Designing a minibinder against ArsD

A leucine on one helix of the target lies at the heart of this site, where both helices of the starting binder reach it. The target is ArsD, the arsenical resistance operon trans-acting repressor of Lacticaseibacillus manihotivorans, and the binder is a 63-residue minibinder.

Target sequence: MKIVSCVPPEEKSPDWPLFQLLATNGAIPSVEFEAIVIRDRNDILRIPNAQVRFEAVHDGLDGFPIVLVDGVIKTRGRLLTGAEYEDLIDGLSIQGA

Starting binder: NRAKIREMRRFLRFLRRLIRRLERFYRRDPSPALRRLIIQLKRFYREQRREYREEVAAEAASQ

That leucine, target L18, forms a nonpolar patch with target P14, P17, L21 and L22. Binder F11, F14 and L15 on helix 1 and L37, Q40 and F44 on helix 2 cover it. Nearby, binder R17 and R21 form salt bridges with target E86 and D90, respectively.

All structures and effects on binding here are computed predictions, not measurements. Substitutions always refer to the binder, and each step is compared with the parent, the best design so far.

Step 1. Assuming the binder acquires R21N, the complex is predicted to be more stable. Binder R21 pairs with target D90 and rests against Q95, whereas the shorter asparagine only grazes target S93. Binder F25 also leaves target P29. These losses do not explain the gain, but they show that a modelled salt bridge can be expendable. R21N is carried forward.

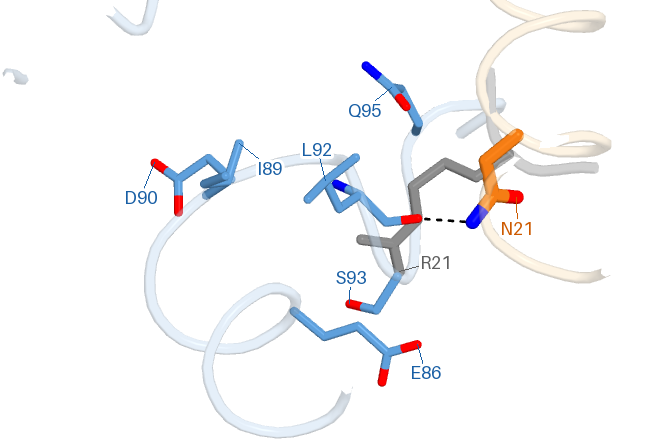
R21N, with the old side chain in gray, the new one in orange and target residues, including D90, S93 and Q95, in blue. Each close-up shows one of several predicted models, with close polar atoms joined by dashes; some don't hold up in repeat predictions, and the text doesn't count them.

Step 2. For the R13I+F44L variant, the interface is predicted to bind worse. Binder position 13 on helix 1 has no lasting target contact as either residue. On helix 2, leucine at 44 meets target P17, L18 and L21 just as phenylalanine does. The contacts offer no explanation, and neither substitution can be blamed separately. The parent stays.

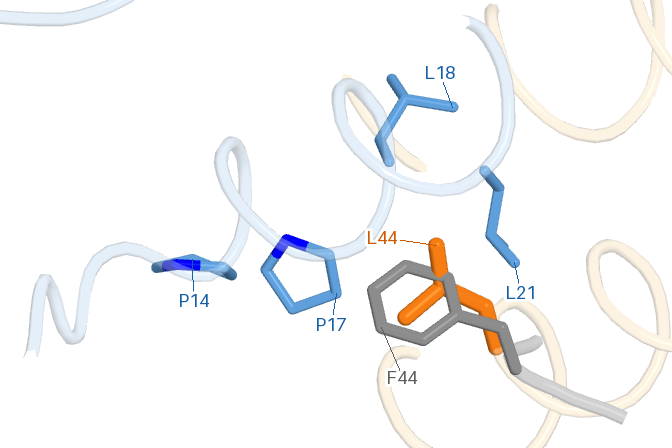
F44L beside target P14, P17, L18 and L21.

Step 3. On this prediction, N21V+R28Q would make binding much weaker. On helix 1, binder N21 and R28 merely brush target S93 and A97, respectively, and neither replacement holds a contact. Binder L22 newly meets target I28. Such small changes do not account for so large a drop, and the pair is discarded.

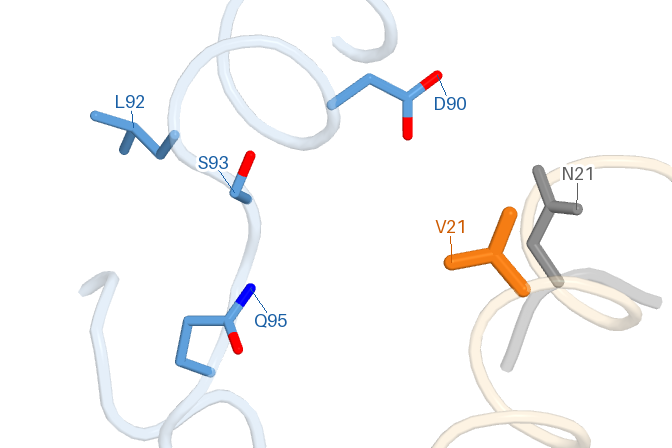
N21V with target D90, L92, S93 and Q95.

Step 4. Assuming the binder acquires R24N, the complex is expected to be about as stable as before. Neither side chain at this helix 1 position steadily engages the target, which probably explains why removing the charge matters little. The parent keeps R24.

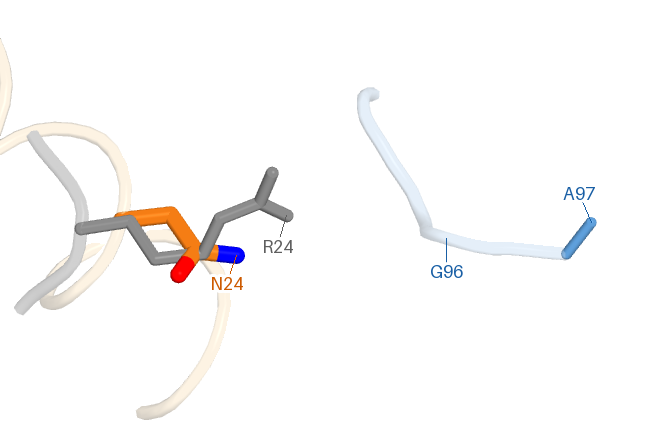
R24N with target G96 and A97.

Step 5. For the F14D+F25M variant, the modelled interface binds far better. Binder F14 lies against target L18, G82 and Y85; the small aspartate sits against target G82 and A83. Methionine at 25 reaches target I28, where the parent's phenylalanine has no stable partner. The pose shifts: binder R10 gains a salt bridge with target D15 and contact with T81, although binder E7 nears the like charge of target D15 and binder L15 leaves target L18. The benefit may come from reseating helix 1, but neither substitution is isolated. Both are carried forward.

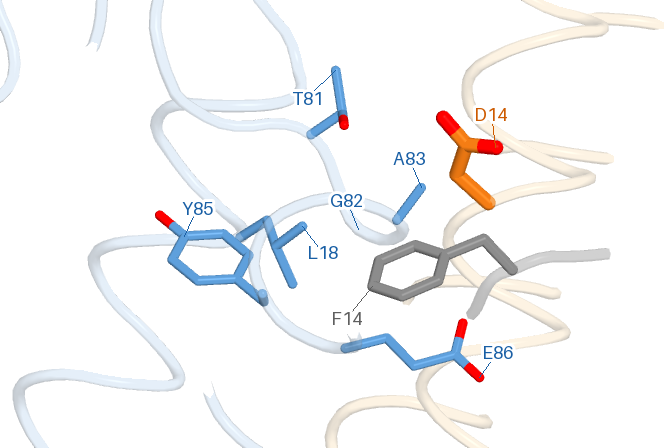
F14D among target L18, T81, G82, A83, Y85 and E86.

Step 6. On this prediction, F44L would make binding stronger. The leucine keeps the ring's partners, target P17, L18 and L21, while helix 1 adjusts. Binder L18 trades contact with target G82 and Y85 for a backbone hydrogen bond with E86, binder N21 hydrogen-bonds to target E86 and the L92 backbone, and binder D14 leaves target A83. Perhaps the smaller side chain lets the binder settle differently. The contrast with step 2 could reflect either R13I or the changed parent. F44L is kept.

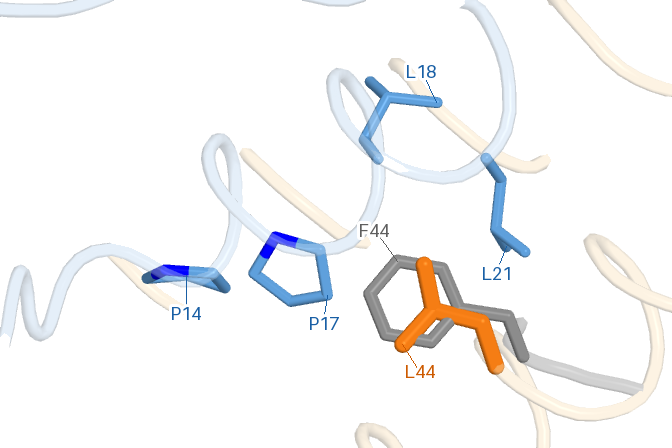
F44L with target P14, P17, L18 and L21.

Step 7. Assuming the binder acquires F11V+L37T, the complex is predicted to be less stable. Binder F11 spans target P14, D15 and L18, but valine reaches only P14. Binder L37 covers target L21, L22, N25 and A27, whereas threonine offers a hydrogen bond to the A27 backbone. The pose moves, and binder N21 exchanges its bond to target L92 for one to D90. New polar contacts apparently fail to repay the lost nonpolar cover. Neither substitution is kept.

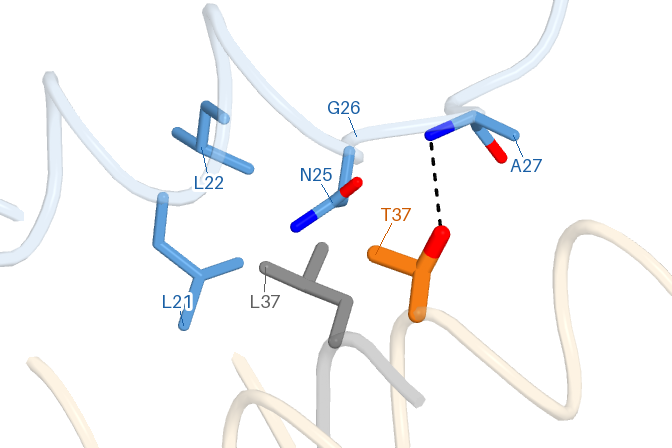
L37T beside target L21, L22, N25 and A27.

Step 8. For the L18H+Q40T variant, the interface is predicted to bind far worse. In the parent, binder L18 touches target L18, while binder Q40 lies on target L21 and hydrogen-bonds to N25. The variant cannot be placed reliably, so its contacts are unknown. A polar ring may suit the leucine patch poorly, or threonine may be too short to replace glutamine. The parent stands.

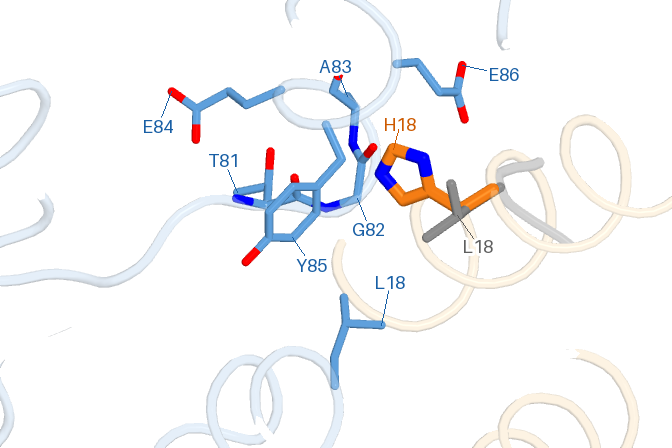
L18H laid onto the parent's pose, with target L18, G82, Y85 and E86.

Step 9. On this prediction, R36H would make binding little different. Arginine and histidine at this helix 2 position both just skim target N25, suggesting a peripheral site where length and charge count for little. The parent retains R36.

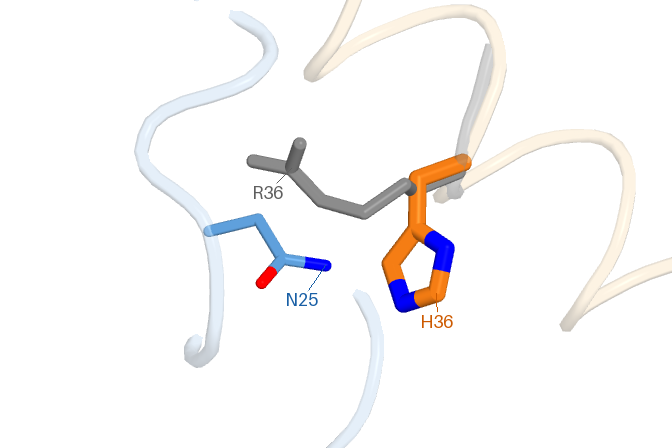
R36H beside target N25.

Step 10. Assuming the binder acquires N21F+L41E, the modelled complex is much less stable. Phenylalanine at 21 lies against target E86, I89 and D90 but cannot supply asparagine's hydrogen bonds. On helix 2, binder L41 touches target L21, while its replacement brings a charged side chain against target L18. Binder L22 and M25 lose target L92, and binder L18 swaps its backbone bond for packing. Lost hydrogen bonds and a charge on a nonpolar surface are both plausible costs. The pair is dropped.

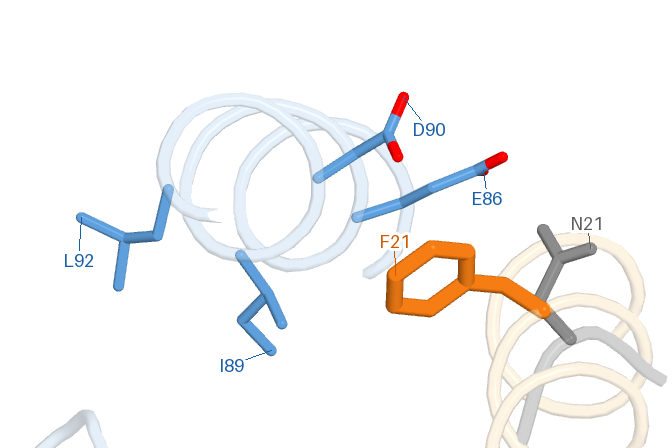
N21F with target E86, I89, D90 and L92.

Step 11. For the L18F variant, the interface is expected to bind about as before. The ring preserves the contact with target L18 and the backbone bond with E86, and also reaches target L22, G82, Y85 and L92. There seems to be room for a larger nonpolar group, yet touching more surface brings no clear advantage. The parent keeps leucine.

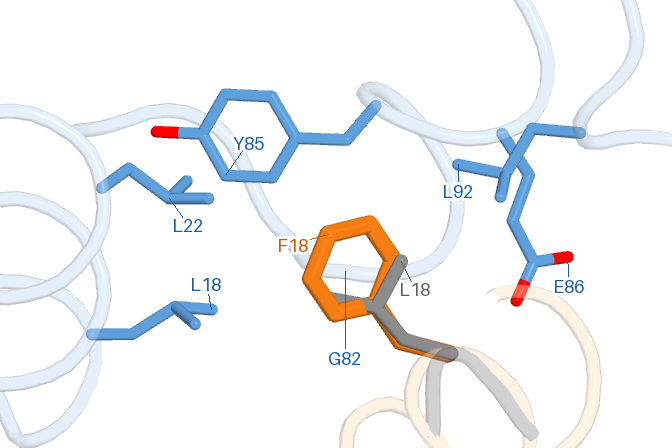
L18F among target L18, L22, G82, Y85, E86 and L92.

Step 12. On this prediction, L22Q would make binding much weaker. Binder L22 on helix 1 rests against target L92, whereas glutamine scarcely reaches target I89. Binder N21 and M25 lose their hold on target L92 too. This single substitution suggests that the leucine supports a whole cluster of contacts, which a polar amide does not maintain. It is not adopted.

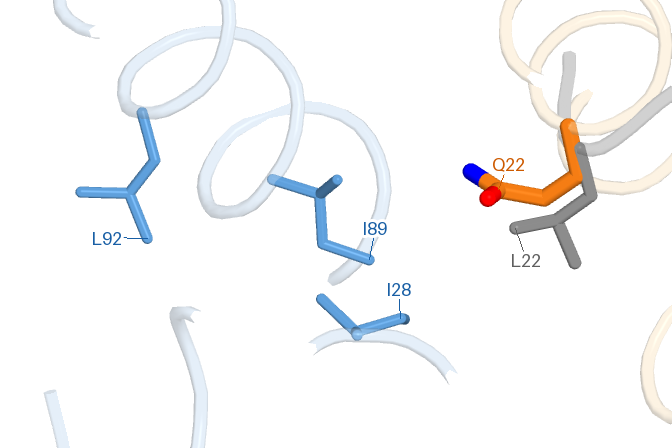
L22Q with target I28, I89 and L92.

Step 13. Assuming the binder acquires R17F+L41H, the complex is predicted to be far less stable. The parent's R17 lies along target E86 and pairs with its charge, and binder L41 covers target L21. No dependable pose emerges for the variant. Phenylalanine cannot form a salt bridge and histidine is more polar than leucine, so either could contribute. The parent is unchanged.

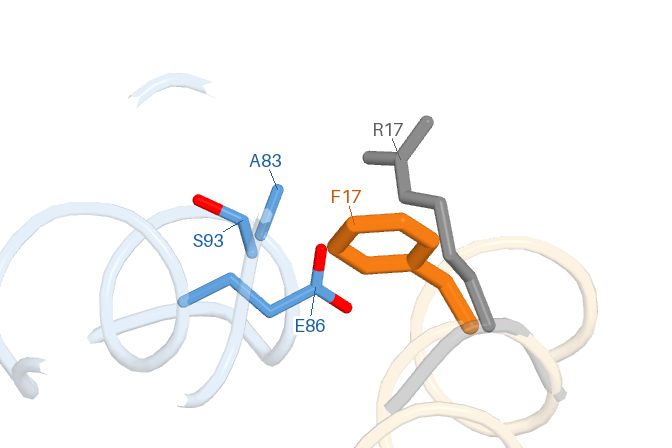
R17F laid onto the parent's pose, with target A83, E86 and S93.

Step 14. For the M25Y+L34M variant, the computed interface binds about as well as the parent's. Tyrosine at 25 takes over methionine's contact with target L92, and methionine at 34 on helix 2 takes over leucine's contact with target A27. Both offer nonpolar surface to the same partners, which likely explains the tolerance. Neither is carried forward.

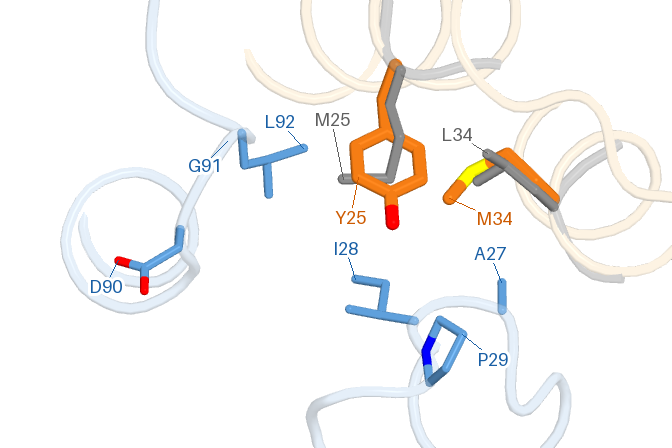
M25Y+L34M with target A27, I28, P29 and L92.

Step 15. On this prediction, L22P would make binding weaker. Proline loses the leucine's contact with target L92, and the hydrogen bonds from binder L18 and N21 to the target disappear, despite added packing by binder D14 and L18. Proline can distort a helix, but glutamine here fares worse still, so the missing leucine is the likelier shared cause. The parent stays.

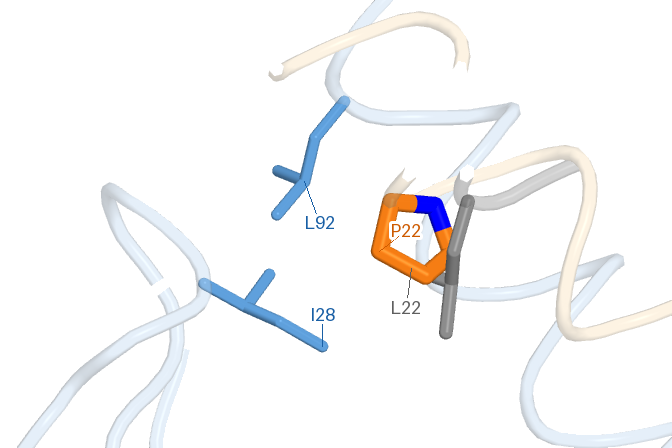
L22P with target I28 and L92.

Step 16. Assuming the binder acquires L18E+L34E, the complex is expected to be much less stable. The parent's leucines at 18 and 34 meet target L18 and A27, respectively; the variant's placement is too uncertain to read. Burying carboxylates against nonpolar partners is generally costly, and glutamate at 18 might also repel target E86. Both are discarded.

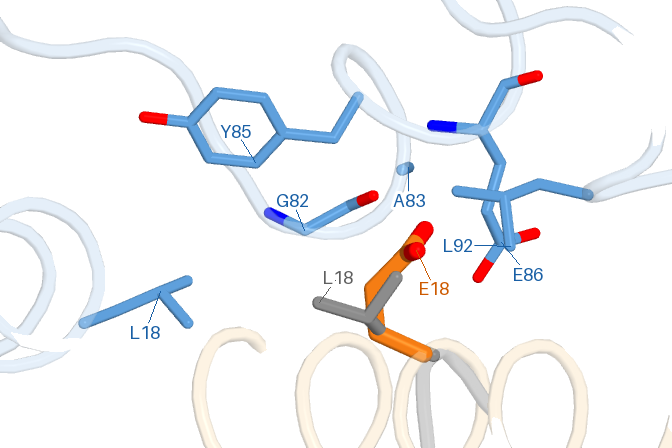
L18E laid onto the parent's pose, with target L18, Y85, E86 and L92.

Step 17. For the R10F+R28K variant, the interface is predicted to bind much as before. Binder R10 gives up its salt bridge with target D15 and contact with T81, and binder R28 its hydrogen bond to the target G91 backbone. Neither replacement finds a lasting partner. Binder L18 gains target G82 and binder Q48 gains target P14, so either these compensate or the arginines contribute little. The parent keeps both arginines.

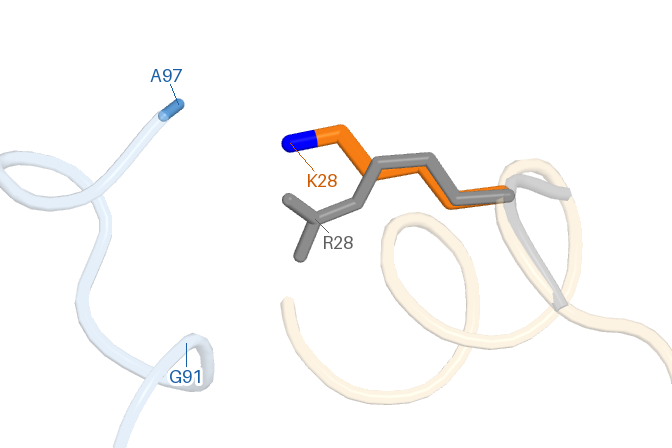
R28K with target G91 and A97.

Step 18. On this prediction, L18T would make binding weaker. Threonine loses the contact with target L18 and the backbone bond with E86, and only brushes target G82, E86 and L92. Since phenylalanine is tolerated, while the pairs containing histidine or glutamate fare badly, binder position 18 appears to need nonpolar bulk. Leucine remains.

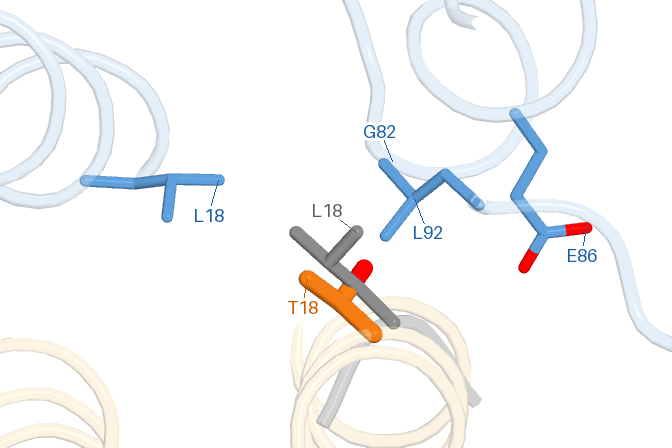
L18T among target L18, G82, E86 and L92.

Step 19. Assuming the binder acquires N21V+A33V, the modelled complex is less stable. Valine at 21 touches target E86 but lacks the amide that bonds to it and to the target L92 backbone. Binder L22 and M25 slip off target L92, and binder L18 loses its backbone bond. Position 33 on helix 2 meets target A27 either way, making N21V the likelier cause, though it is not isolated. The pair is not kept.

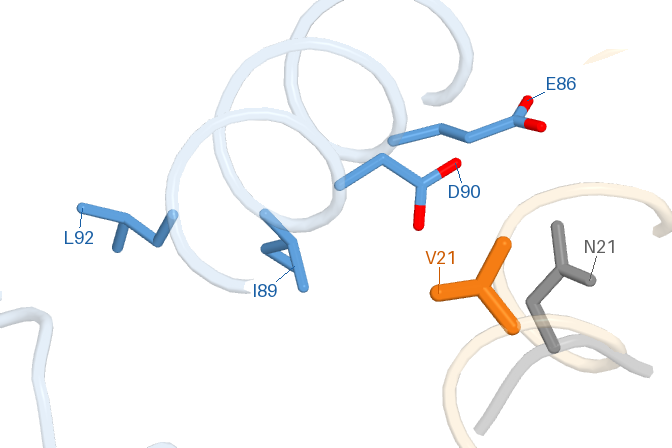
N21V beside target E86, I89, D90 and L92.

The best design overall carries F14D+R21N+F25M+F44L. It is predicted to bind far better than the starting design, and its interface is modelled with confidence.

Final binder: NRAKIREMRRFLRDLRRLIRNLERMYRRDPSPALRRLIIQLKRLYREQRREYREEVAAEAASQ

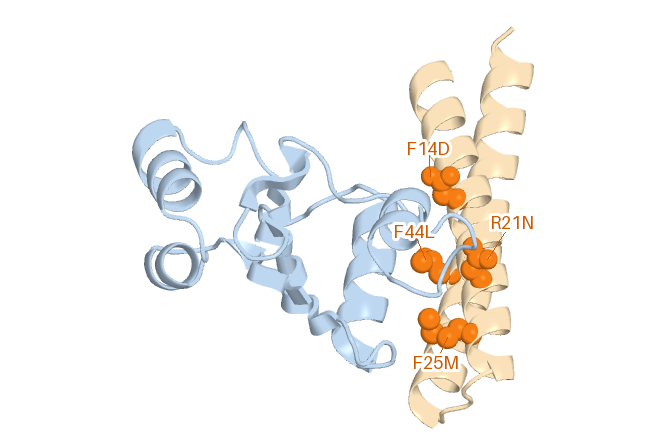
The final complex, with the target in pale blue, the binder in pale orange and the side chains that differ from the start as orange spheres.

Against this target, the predictions favor a nonpolar core bordered by polar contacts. On helix 1, binder F11 and L18 cover target L18, and binder L22 and M25 meet target L92. Single substitutions give the clearest guidance: leucine or phenylalanine at 18, and leucine at 22. On helix 2, binder L37, L41 and L44 gather around target L21, with leucine preferred to phenylalanine at 44 once binder D14 and M25 are present. That pair gives the largest predicted gain and is best treated as a unit.

At the border, the favored design has asparagine at binder 21, linking target E86 to the L92 backbone. It also keeps binder R17 against target E86 and binder Q40 against target N25, although the evidence for these two comes only from paired substitutions. Binder positions 10, 24, 25, 28, 34 and 36 each tolerate some replacement. The predictions argue against polar residues at binder 18 or 22 and proline at 22, and, less directly, against polar residues at 41, smaller side chains at 11 and 37, and nonpolar replacements for the asparagine at 21.